# Antibody substitutions against a Flavobacterium nuclear transport factor 2 family protein

Target, a nuclear transport factor 2 family protein from Flavobacterium: MKIKTVCADKMILQSISESSVKGNKLSNESAAEFYKSIATIPSTMKFQEKILSYNIQIDGTMAHVWTPYEFYLNDKLSHTGVNTFTLFKEKDSWKIIYLIDTRRK

Starting Fv (heavy chain HC, light chain LC, each numbered sequentially): VH: EVQLQQSGAELVKPGASVKLSCTASGFFSKYLLIHWVKQRPEQGLEWIGRILVGYDDIKYDPKFQGKATITADTSSNSAYLQLSSLTSEDTAVYYCSREEGKRPFPYWGQGTLVTVSA VL: DIQMTQSPSSLSASLGGKVTITCKASQDIKNRLAWYQHKPGKGPRLLIHYASTLLPGIPSRFSGSGSGRDYSFSISNLEPEDIATYYCLQSSSGSTFGGGTKLEIK

Folding the sequences together gives this model.
């Protein structure tokens, strides 16, 4: 999935991994780490995220988006979960200020 | 700027197992793709397999299926190569390499010598 | 399963000269071909990727060309530091090294 990023400078990113073997873990990533990691994506790997649905709620200049997803590596299912986005409308554009997802195999 | 540090040389007996490590320094990414390569004395390079560390996605060359086991530990930025049922044919230098972007294998570790001797 | 045939297996040349090494793939690898220099006691050094693109810091006397199944690598103006074994690597489907070419200076 190509990320058309309109991300706030101080965007907060978190991820929850769920595993019956390794337990549930919360991780944090800075926006800077996220951008830097995108540049390292190996060209020999095919990454694909299928968004299954969108649930969007808007209150003024705030939006919340709930997207169940399936994630594929080289056409094989890797994990599933839900992305949640909190956005702020700055002038004429919506910017992601907070992202947390879940992932499970 | 990225460096890969490999574990030290191993002297092991036939039939045993050995586990080699490769630790990436510098920027850690969930897209870290680590390859393992074998070179026997007076032989060419052989690709063993690779792991996409943040996704625990592993692929082996068929020749190494059953011989090699590749694992990783994201908390330590490390990948591991375990070799089982060692024979003299496993005596070799084992390299790890990091793939970055569009450049295959741009960063290599210094190599680990494994000597299988009775 | 892609096989790589690299020729020659060894090569002897004079300082200041030029050498050419070839790799032939068993199928089209769409320029996903790299060239490495390997010296004893060190990890291999990537010289060229995507058939013809030099890495930063690699002297222009190294060059690569080719497409489809047929690829070439050349070193011009040979220097003593070029004594090494050279390998091609395809990364179109899995990864496969060529058999290598040992370069000596006579």

All structures and outcomes here are computed rather than measured, with each effect drawn from a comparison of predicted interfaces.

Round 1. What HC D57M/E99H does to predicted binding is weaken it greatly. In the starting design, HC D57 rests against target L73 and HC E99 hydrogen-bonds to target T44. The variant cannot be placed reliably on the target, so there are no new contacts to explain the loss. The starting sequence remains the working design.

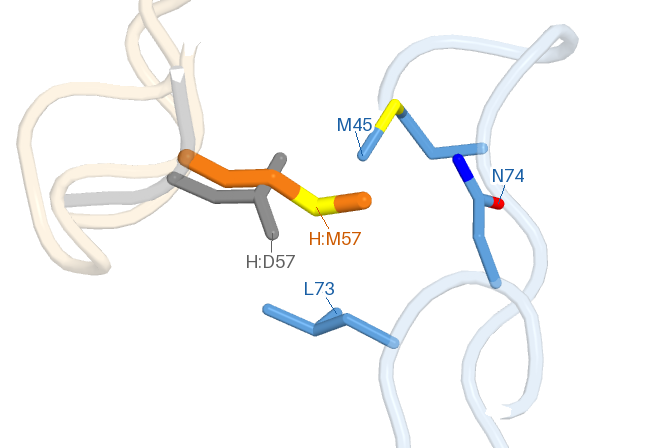
HC D57M near target M45, L73 and N74, with the old side chain gray, the new one orange and target residues blue. These views use one predicted model apiece and draw its polar contacts as dashes; the description keeps to bonds found in a majority of the models.

Round 2. The binder with HC K30R/G54F is predicted to outbind the working design by a wide margin. HC K30 sits near the like charge of target R103, whereas R30 forms a salt bridge with target E29. HC G54 has no stable contact, while F54 lies against target R103 and makes a backbone hydrogen bond to it. Elsewhere, HC D56 gains a salt bridge to target K22. Relieving repulsion and covering the flat arginine group with a ring may both help. Both substitutions are carried forward.

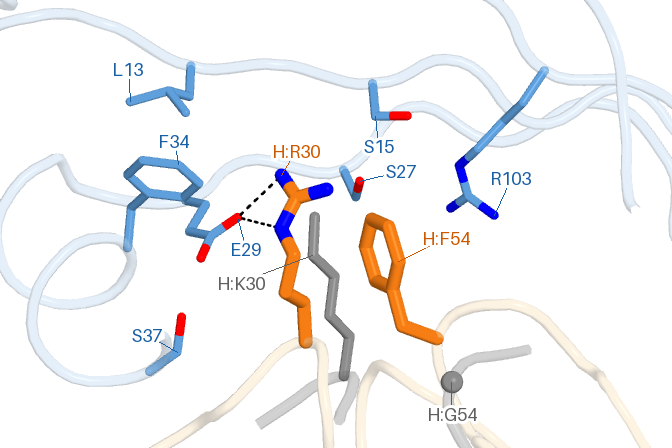
HC K30R/G54F with target E29, F34 and R103.

Round 3. With HC R50W/K102E in place, the modelled target is engaged better than by the working design. HC R50 touches only target M45, while W50 spans M45 and L73, a hydrophobic pair that plausibly suits an indole. HC position 102 only grazes target S43 either way. HC D57 gains a hydrogen bond to target S78 and a salt bridge to K105. Both substitutions are kept.

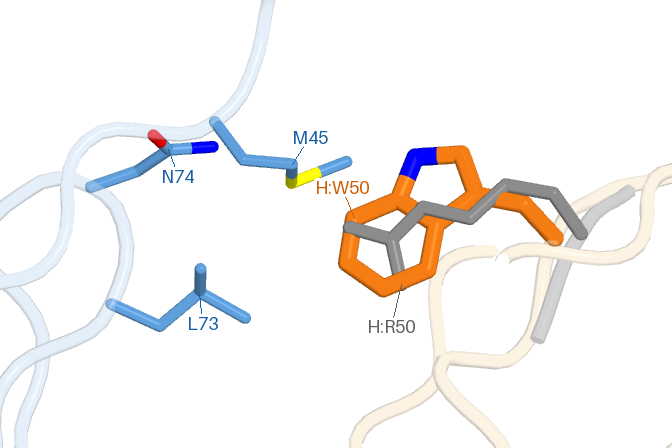
HC R50W beside target M45, L73 and N74.

Round 4. The thing to know about HC D57L with LC S91T is that it weakens the predicted interaction. HC L57 still meets target L73 but cannot make the aspartate's bonds to target S78 and K105. LC position 91 stays at the fringe of target T44, so the lost polar bonds are the likelier cause. Neither substitution is kept.

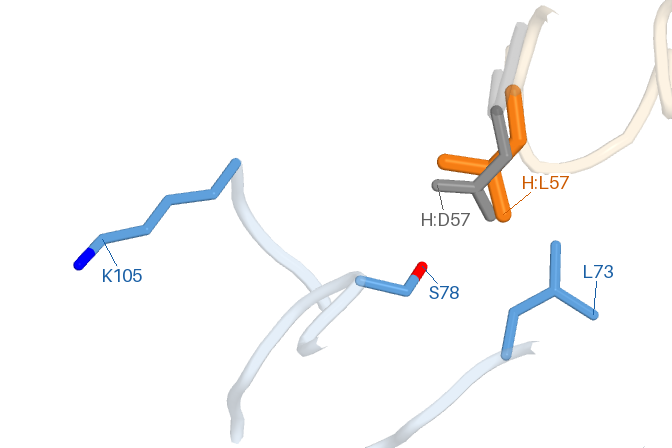
HC D57L with target L73, S78 and K105.

Round 5. The HC F27Y/L33K/Y55T variant's predicted grip is far looser than before. HC Y27 keeps target K36 but loses S37 and T40. HC K33 gives up target P42 and brings a charge beside hydrophobic M45. HC T55 preserves the tyrosine's contacts with target H79 and K105, which points tentatively to the other two substitutions. The working design stands.

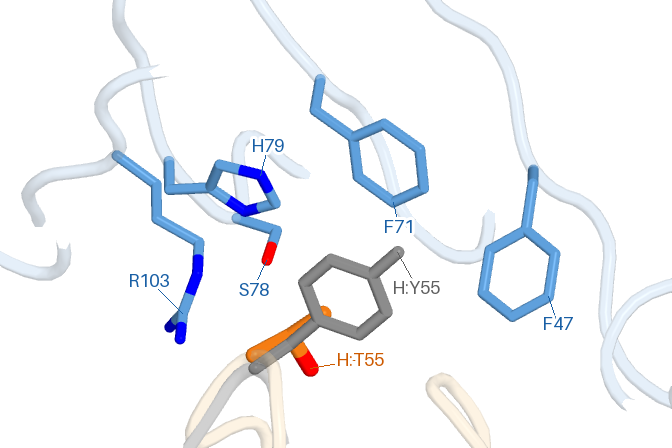
HC Y55T near target F47, F71 and H79.

Round 6. HC Y31R/D56N/E99Y sharply weakens computed binding. HC R31 loses target I38 and puts a charge against nonpolar I41 and F47. HC N56 lacks the salt bridge to target K22, and HC Y99 keeps target P42 but loses the hydrogen bond to T44. Any of these could be costly, and a new salt bridge from HC R30 to target D101 does not compensate. The set is dropped.

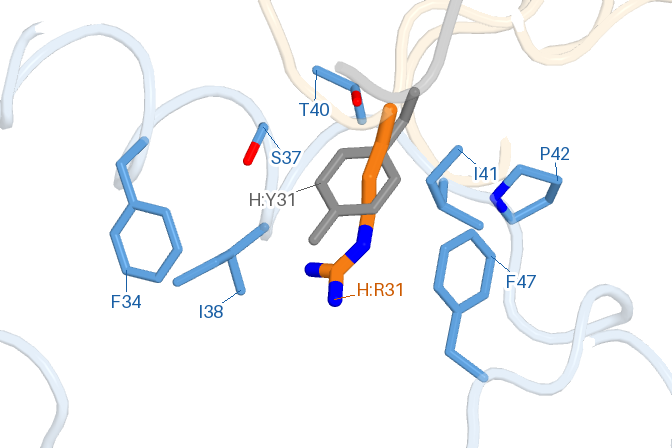
HC Y31R among target S37, I38, I41 and F47.

Round 7. The binder with HC F27Y/F54L/G101R is expected to fall far short of the working design. HC Y27 again loses target S37. HC L54 still touches target R103, but without the backbone hydrogen bond. HC R101 retains the glycine's bonds to target S43 and adds contact with T40, so the visible losses lie mainly with the other two sites. None is retained.

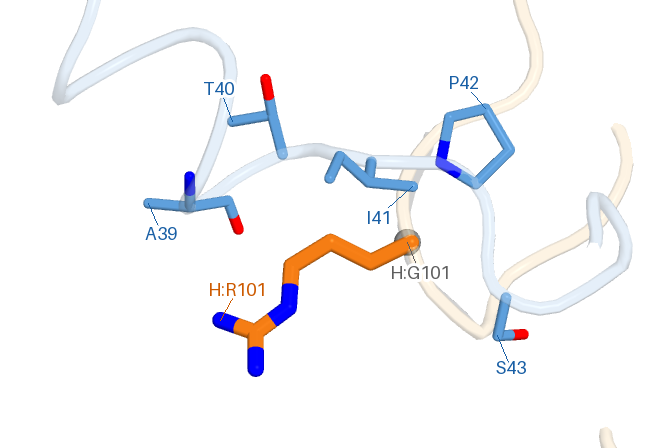
HC G101R alongside target T40, P42 and S43.

Round 8. With HC R30K/E100D/E102K in place, predicted engagement is worse than the working design's. HC K30 still pairs with target E29 but lacks the arginine's contact with F34, and the shorter HC D100 hardly reaches target T40. HC position 102 stays marginal, while HC E99 loses its hydrogen bond to target T44. Preserving charge at HC positions 30 and 100 may not be enough if shape changes. The variant is set aside.

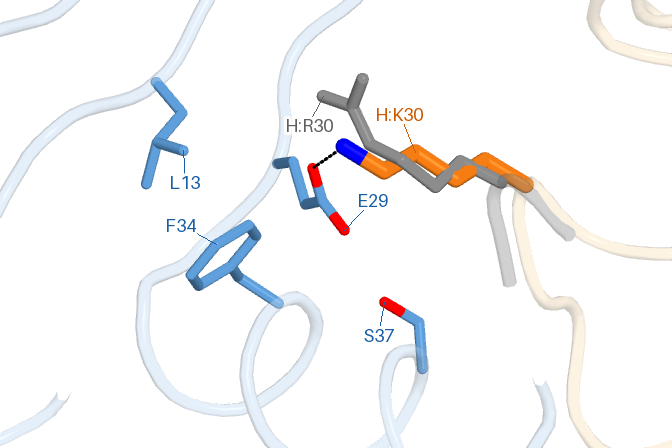
HC R30K with target E29, F34 and S37.

Round 9. HC D56Y/R98Q weakens the modelled interaction. HC Y56 keeps the backbone hydrogen bond to target K105 but forfeits the salt bridge to K22, which also loses its bond with HC A72. HC Q98 gives up only a glancing contact with target T40, so the release of target K22 seems the better explanation. The working design is unchanged.

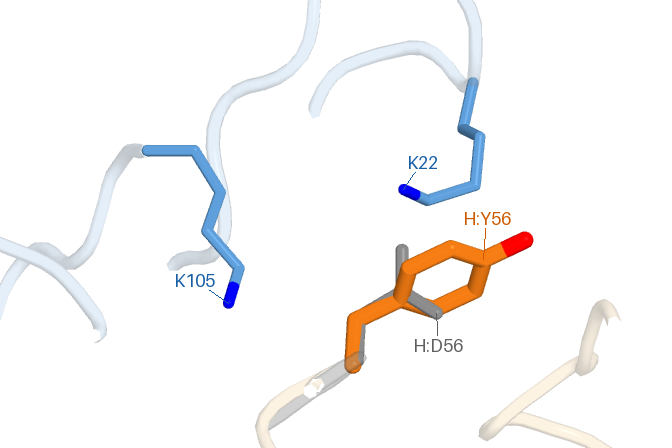
HC D56Y near target K22 and K105.

Round 10. The HC L33A/F54L variant's computed grip is much looser than before. HC A33 reaches target M45 but no longer P42, and HC L54 again lacks the backbone hydrogen bond to target R103. The bonds from HC S29 to target T40 and HC D56 to target K105 also disappear, suggesting that the smaller side chains let both loops shift. The pair is discarded.

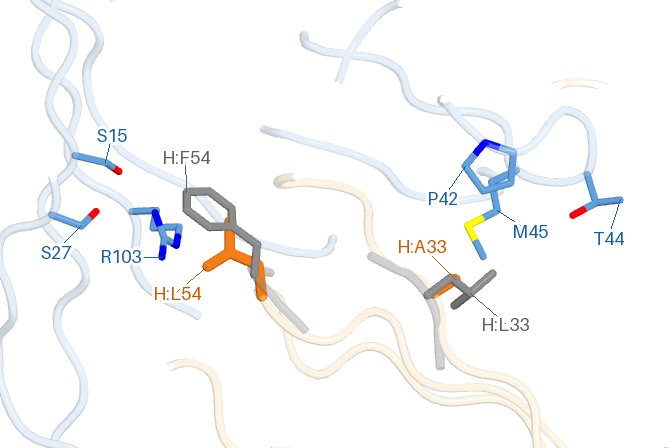
HC L33A/F54L with target P42, M45 and R103.

Round 11. What HC S29Q/F54D/E102H does to predicted binding is reduce it steeply. HC S29 fits against target S37 and hydrogen-bonds to T40, whereas the longer Q29 only brushes S37. HC D54 trades the ring's contacts with target R103 for a salt bridge, and HC R30 now lies near that same positive charge. Closer contact between HC H102 and target S43 does not offset these changes. Nothing carries forward.

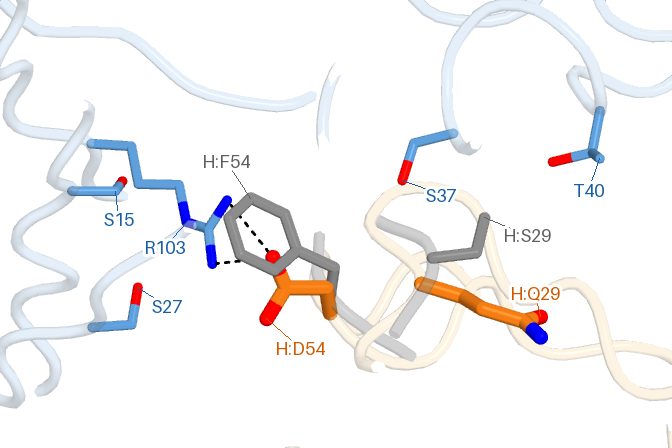
HC S29Q/F54D with target S37, T40 and R103.

Round 12. The binder with HC R30K/F54D heavily underperforms the working design in the prediction. HC K30 holds target E29 but loses F34. HC D54 forms no salt bridge here, leaving target R103 and only skimming K105. HC F27, F28 and S29 shed contacts too, so the disturbance appears to spread along the first HC loop. Both substitutions are dropped.

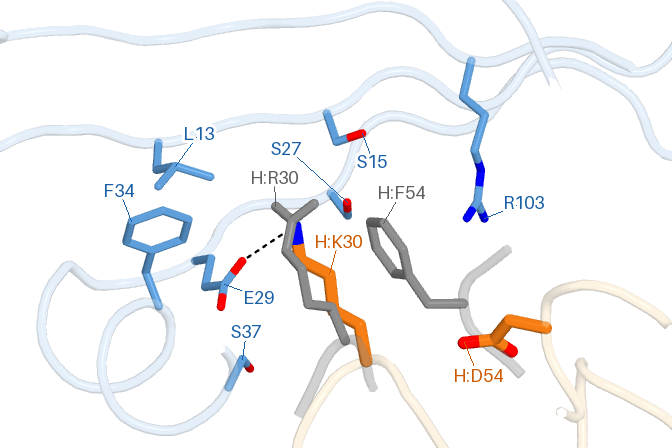
HC R30K/F54D near target E29, F34 and R103.

Round 13. With HC L33M/W50M/D56G in place, the modelled target is engaged far less well than by the working design. HC M33 loses target P42, HC M50 has no lasting contact where tryptophan covers target M45 and L73, and HC G56 loses the bonds to target K22 and K105. Hydrophobic and charged contacts vanish together, so their costs cannot be separated. The working design stays.

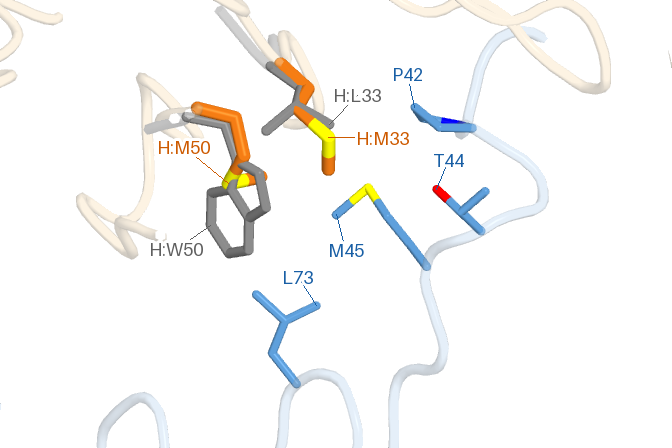
HC L33M/W50M with target P42, M45 and L73.

Round 14. The thing to know about HC S29P/F54L is that it greatly weakens the predicted interaction. HC P29 has neither a hydroxyl nor a backbone NH, and the serine's hydrogen bond to target T40 is gone. HC L54 once more touches target R103 without the backbone hydrogen bond, suggesting that leucine does not seat this loop as phenylalanine does. Neither is adopted.

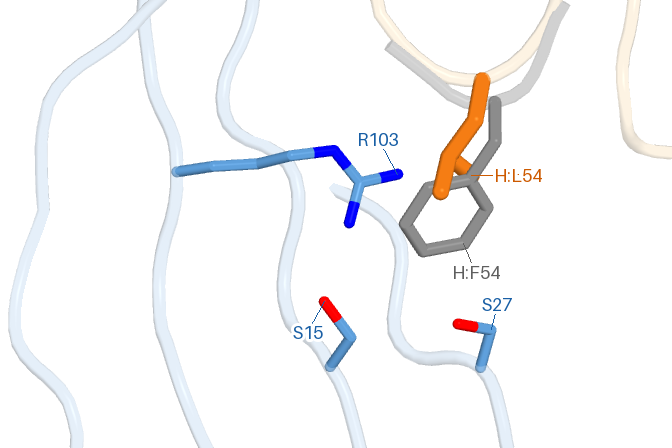
HC F54L beside target S15, S27 and R103.

Round 15. The HC Y31K/W50F variant's expected grip is far looser than before. In the working design, HC Y31 nestles among target S37, I38, I41 and F47, and HC W50 covers target M45 and L73. A charge in the first patch and a smaller ring on the second could both hurt, but no dependable structure emerges to check this. The variant is dropped.

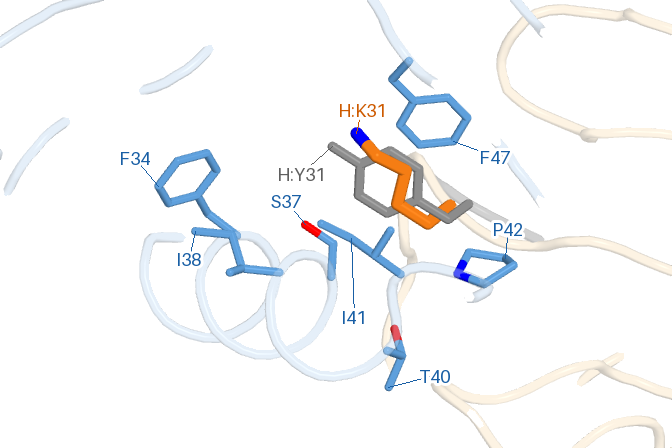
HC Y31K among target S37, I38, I41 and F47.

Round 16. HC F54D/Y55T lowers computed binding by a large amount. HC D54 forms a salt bridge with target R103 in place of the ring's contacts, and HC R30 again approaches that positive charge. HC T55 keeps target H79 and K105. The result suggests that an opposite charge is a poor replacement for an aromatic face here, although the threonine may contribute. Neither is kept.

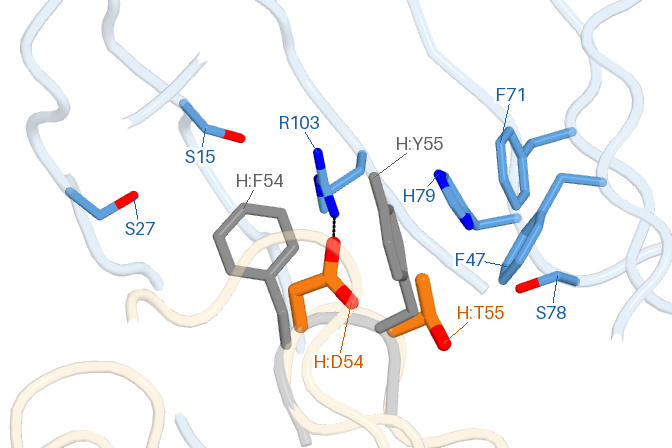
HC F54D/Y55T with target F71, H79 and R103.

Round 17. The binder with HC P106L and LC S91Y/S95Y is predicted to outbind the working design. LC S95 has no stable contact, whereas the longer Y95 hydrogen-bonds to target T44. LC position 91 still only grazes that threonine, and HC position 106 makes no regular contact before or after. The new bond is the most visible explanation, though indirect effects of the other two remain possible. All three are carried forward.

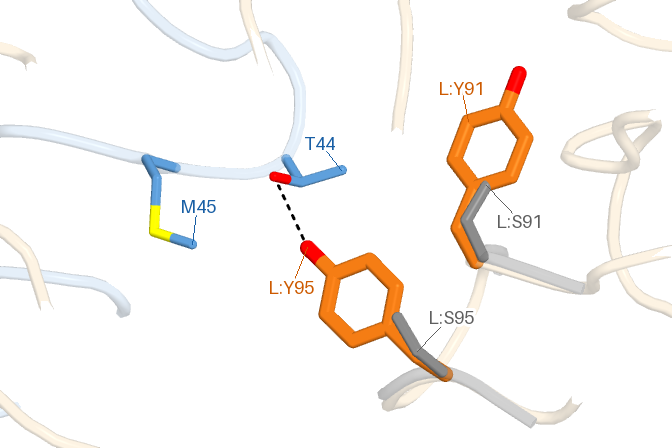
LC S91Y/S95Y near target T44 and M45.

Round 18. With HC R30H/G101I in place, predicted engagement is far worse than the working design's. HC R30 pairs with target E29, and HC G101 bonds backbone to backbone with target T40 and S43. Histidine is shorter and mostly neutral, and branched isoleucine may distort the loop, but the variant's placement is too uncertain to confirm either idea. Both are discarded.

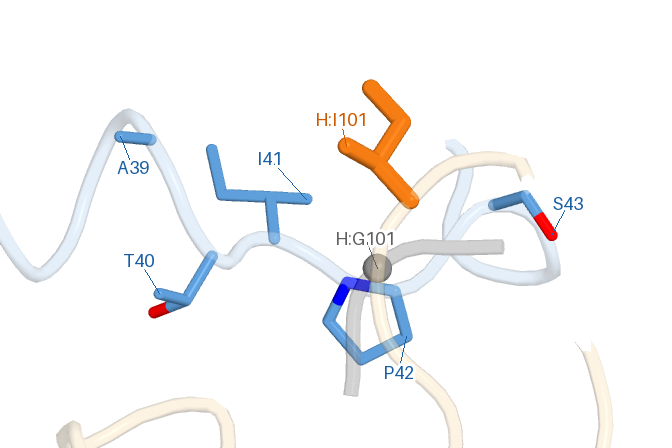
HC G101I alongside target T40, P42 and S43.

The best design overall comes from round 17 and is predicted to bind far better than the start. It carries HC K30R/R50W/G54F/K102E/P106L and LC S91Y/S95Y.

Final sequence: VH: EVQLQQSGAELVKPGASVKLSCTASGFFSRYLLIHWVKQRPEQGLEWIGWILVFYDDIKYDPKFQGKATITADTSSNSAYLQLSSLTSEDTAVYYCSREEGERPFLYWGQGTLVTVSA VL: DIQMTQSPSSLSASLGGKVTITCKASQDIKNRLAWYQHKPGKGPRLLIHYASTLLPGIPSRFSGSGSGRDYSFSISNLEPEDIATYYCLQYSSGYTFGGGTKLEIK

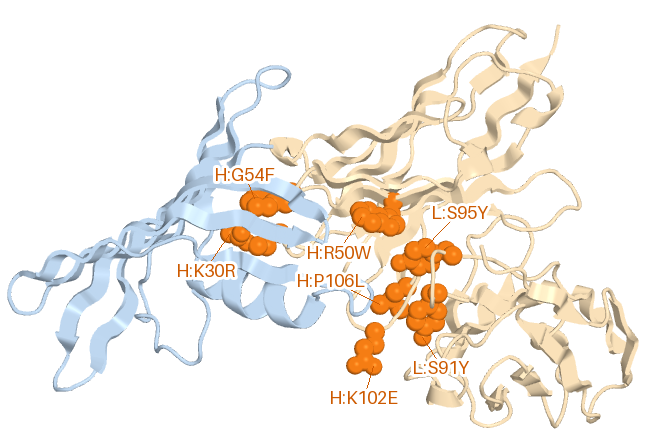
The whole final complex, with the target pale blue, the binder pale orange and side chains that differ from the start as orange spheres.

The predictions favor an interface carried mainly by the HC loops, though every preference is inferred from substitutions made in groups. At its hydrophobic center, they favor aromatics and leucines: HC Y31 on target I41 and F47, HC L33 on target P42 and M45, HC W50 on target M45 and L73, and HC L52 on target F47 and L73. Phenylalanine appears to suit both HC position 54, against target R103, and HC position 27, along the target helix at K36, S37 and T40.

Around that center, they favor matched charges and hydrogen bonds: HC R30 for target E29, HC D56 for target K22, and HC D57 for target S78 and K105. The small HC S29 and G101 bond to target T40, while HC E99 and LC Y95 both reach target T44.

The predictions disfavor variants that put a positive charge at HC position 31 or 33, replace HC F54 with leucine or aspartate, shrink HC W50, or remove the acids at HC positions 56, 57 and 99.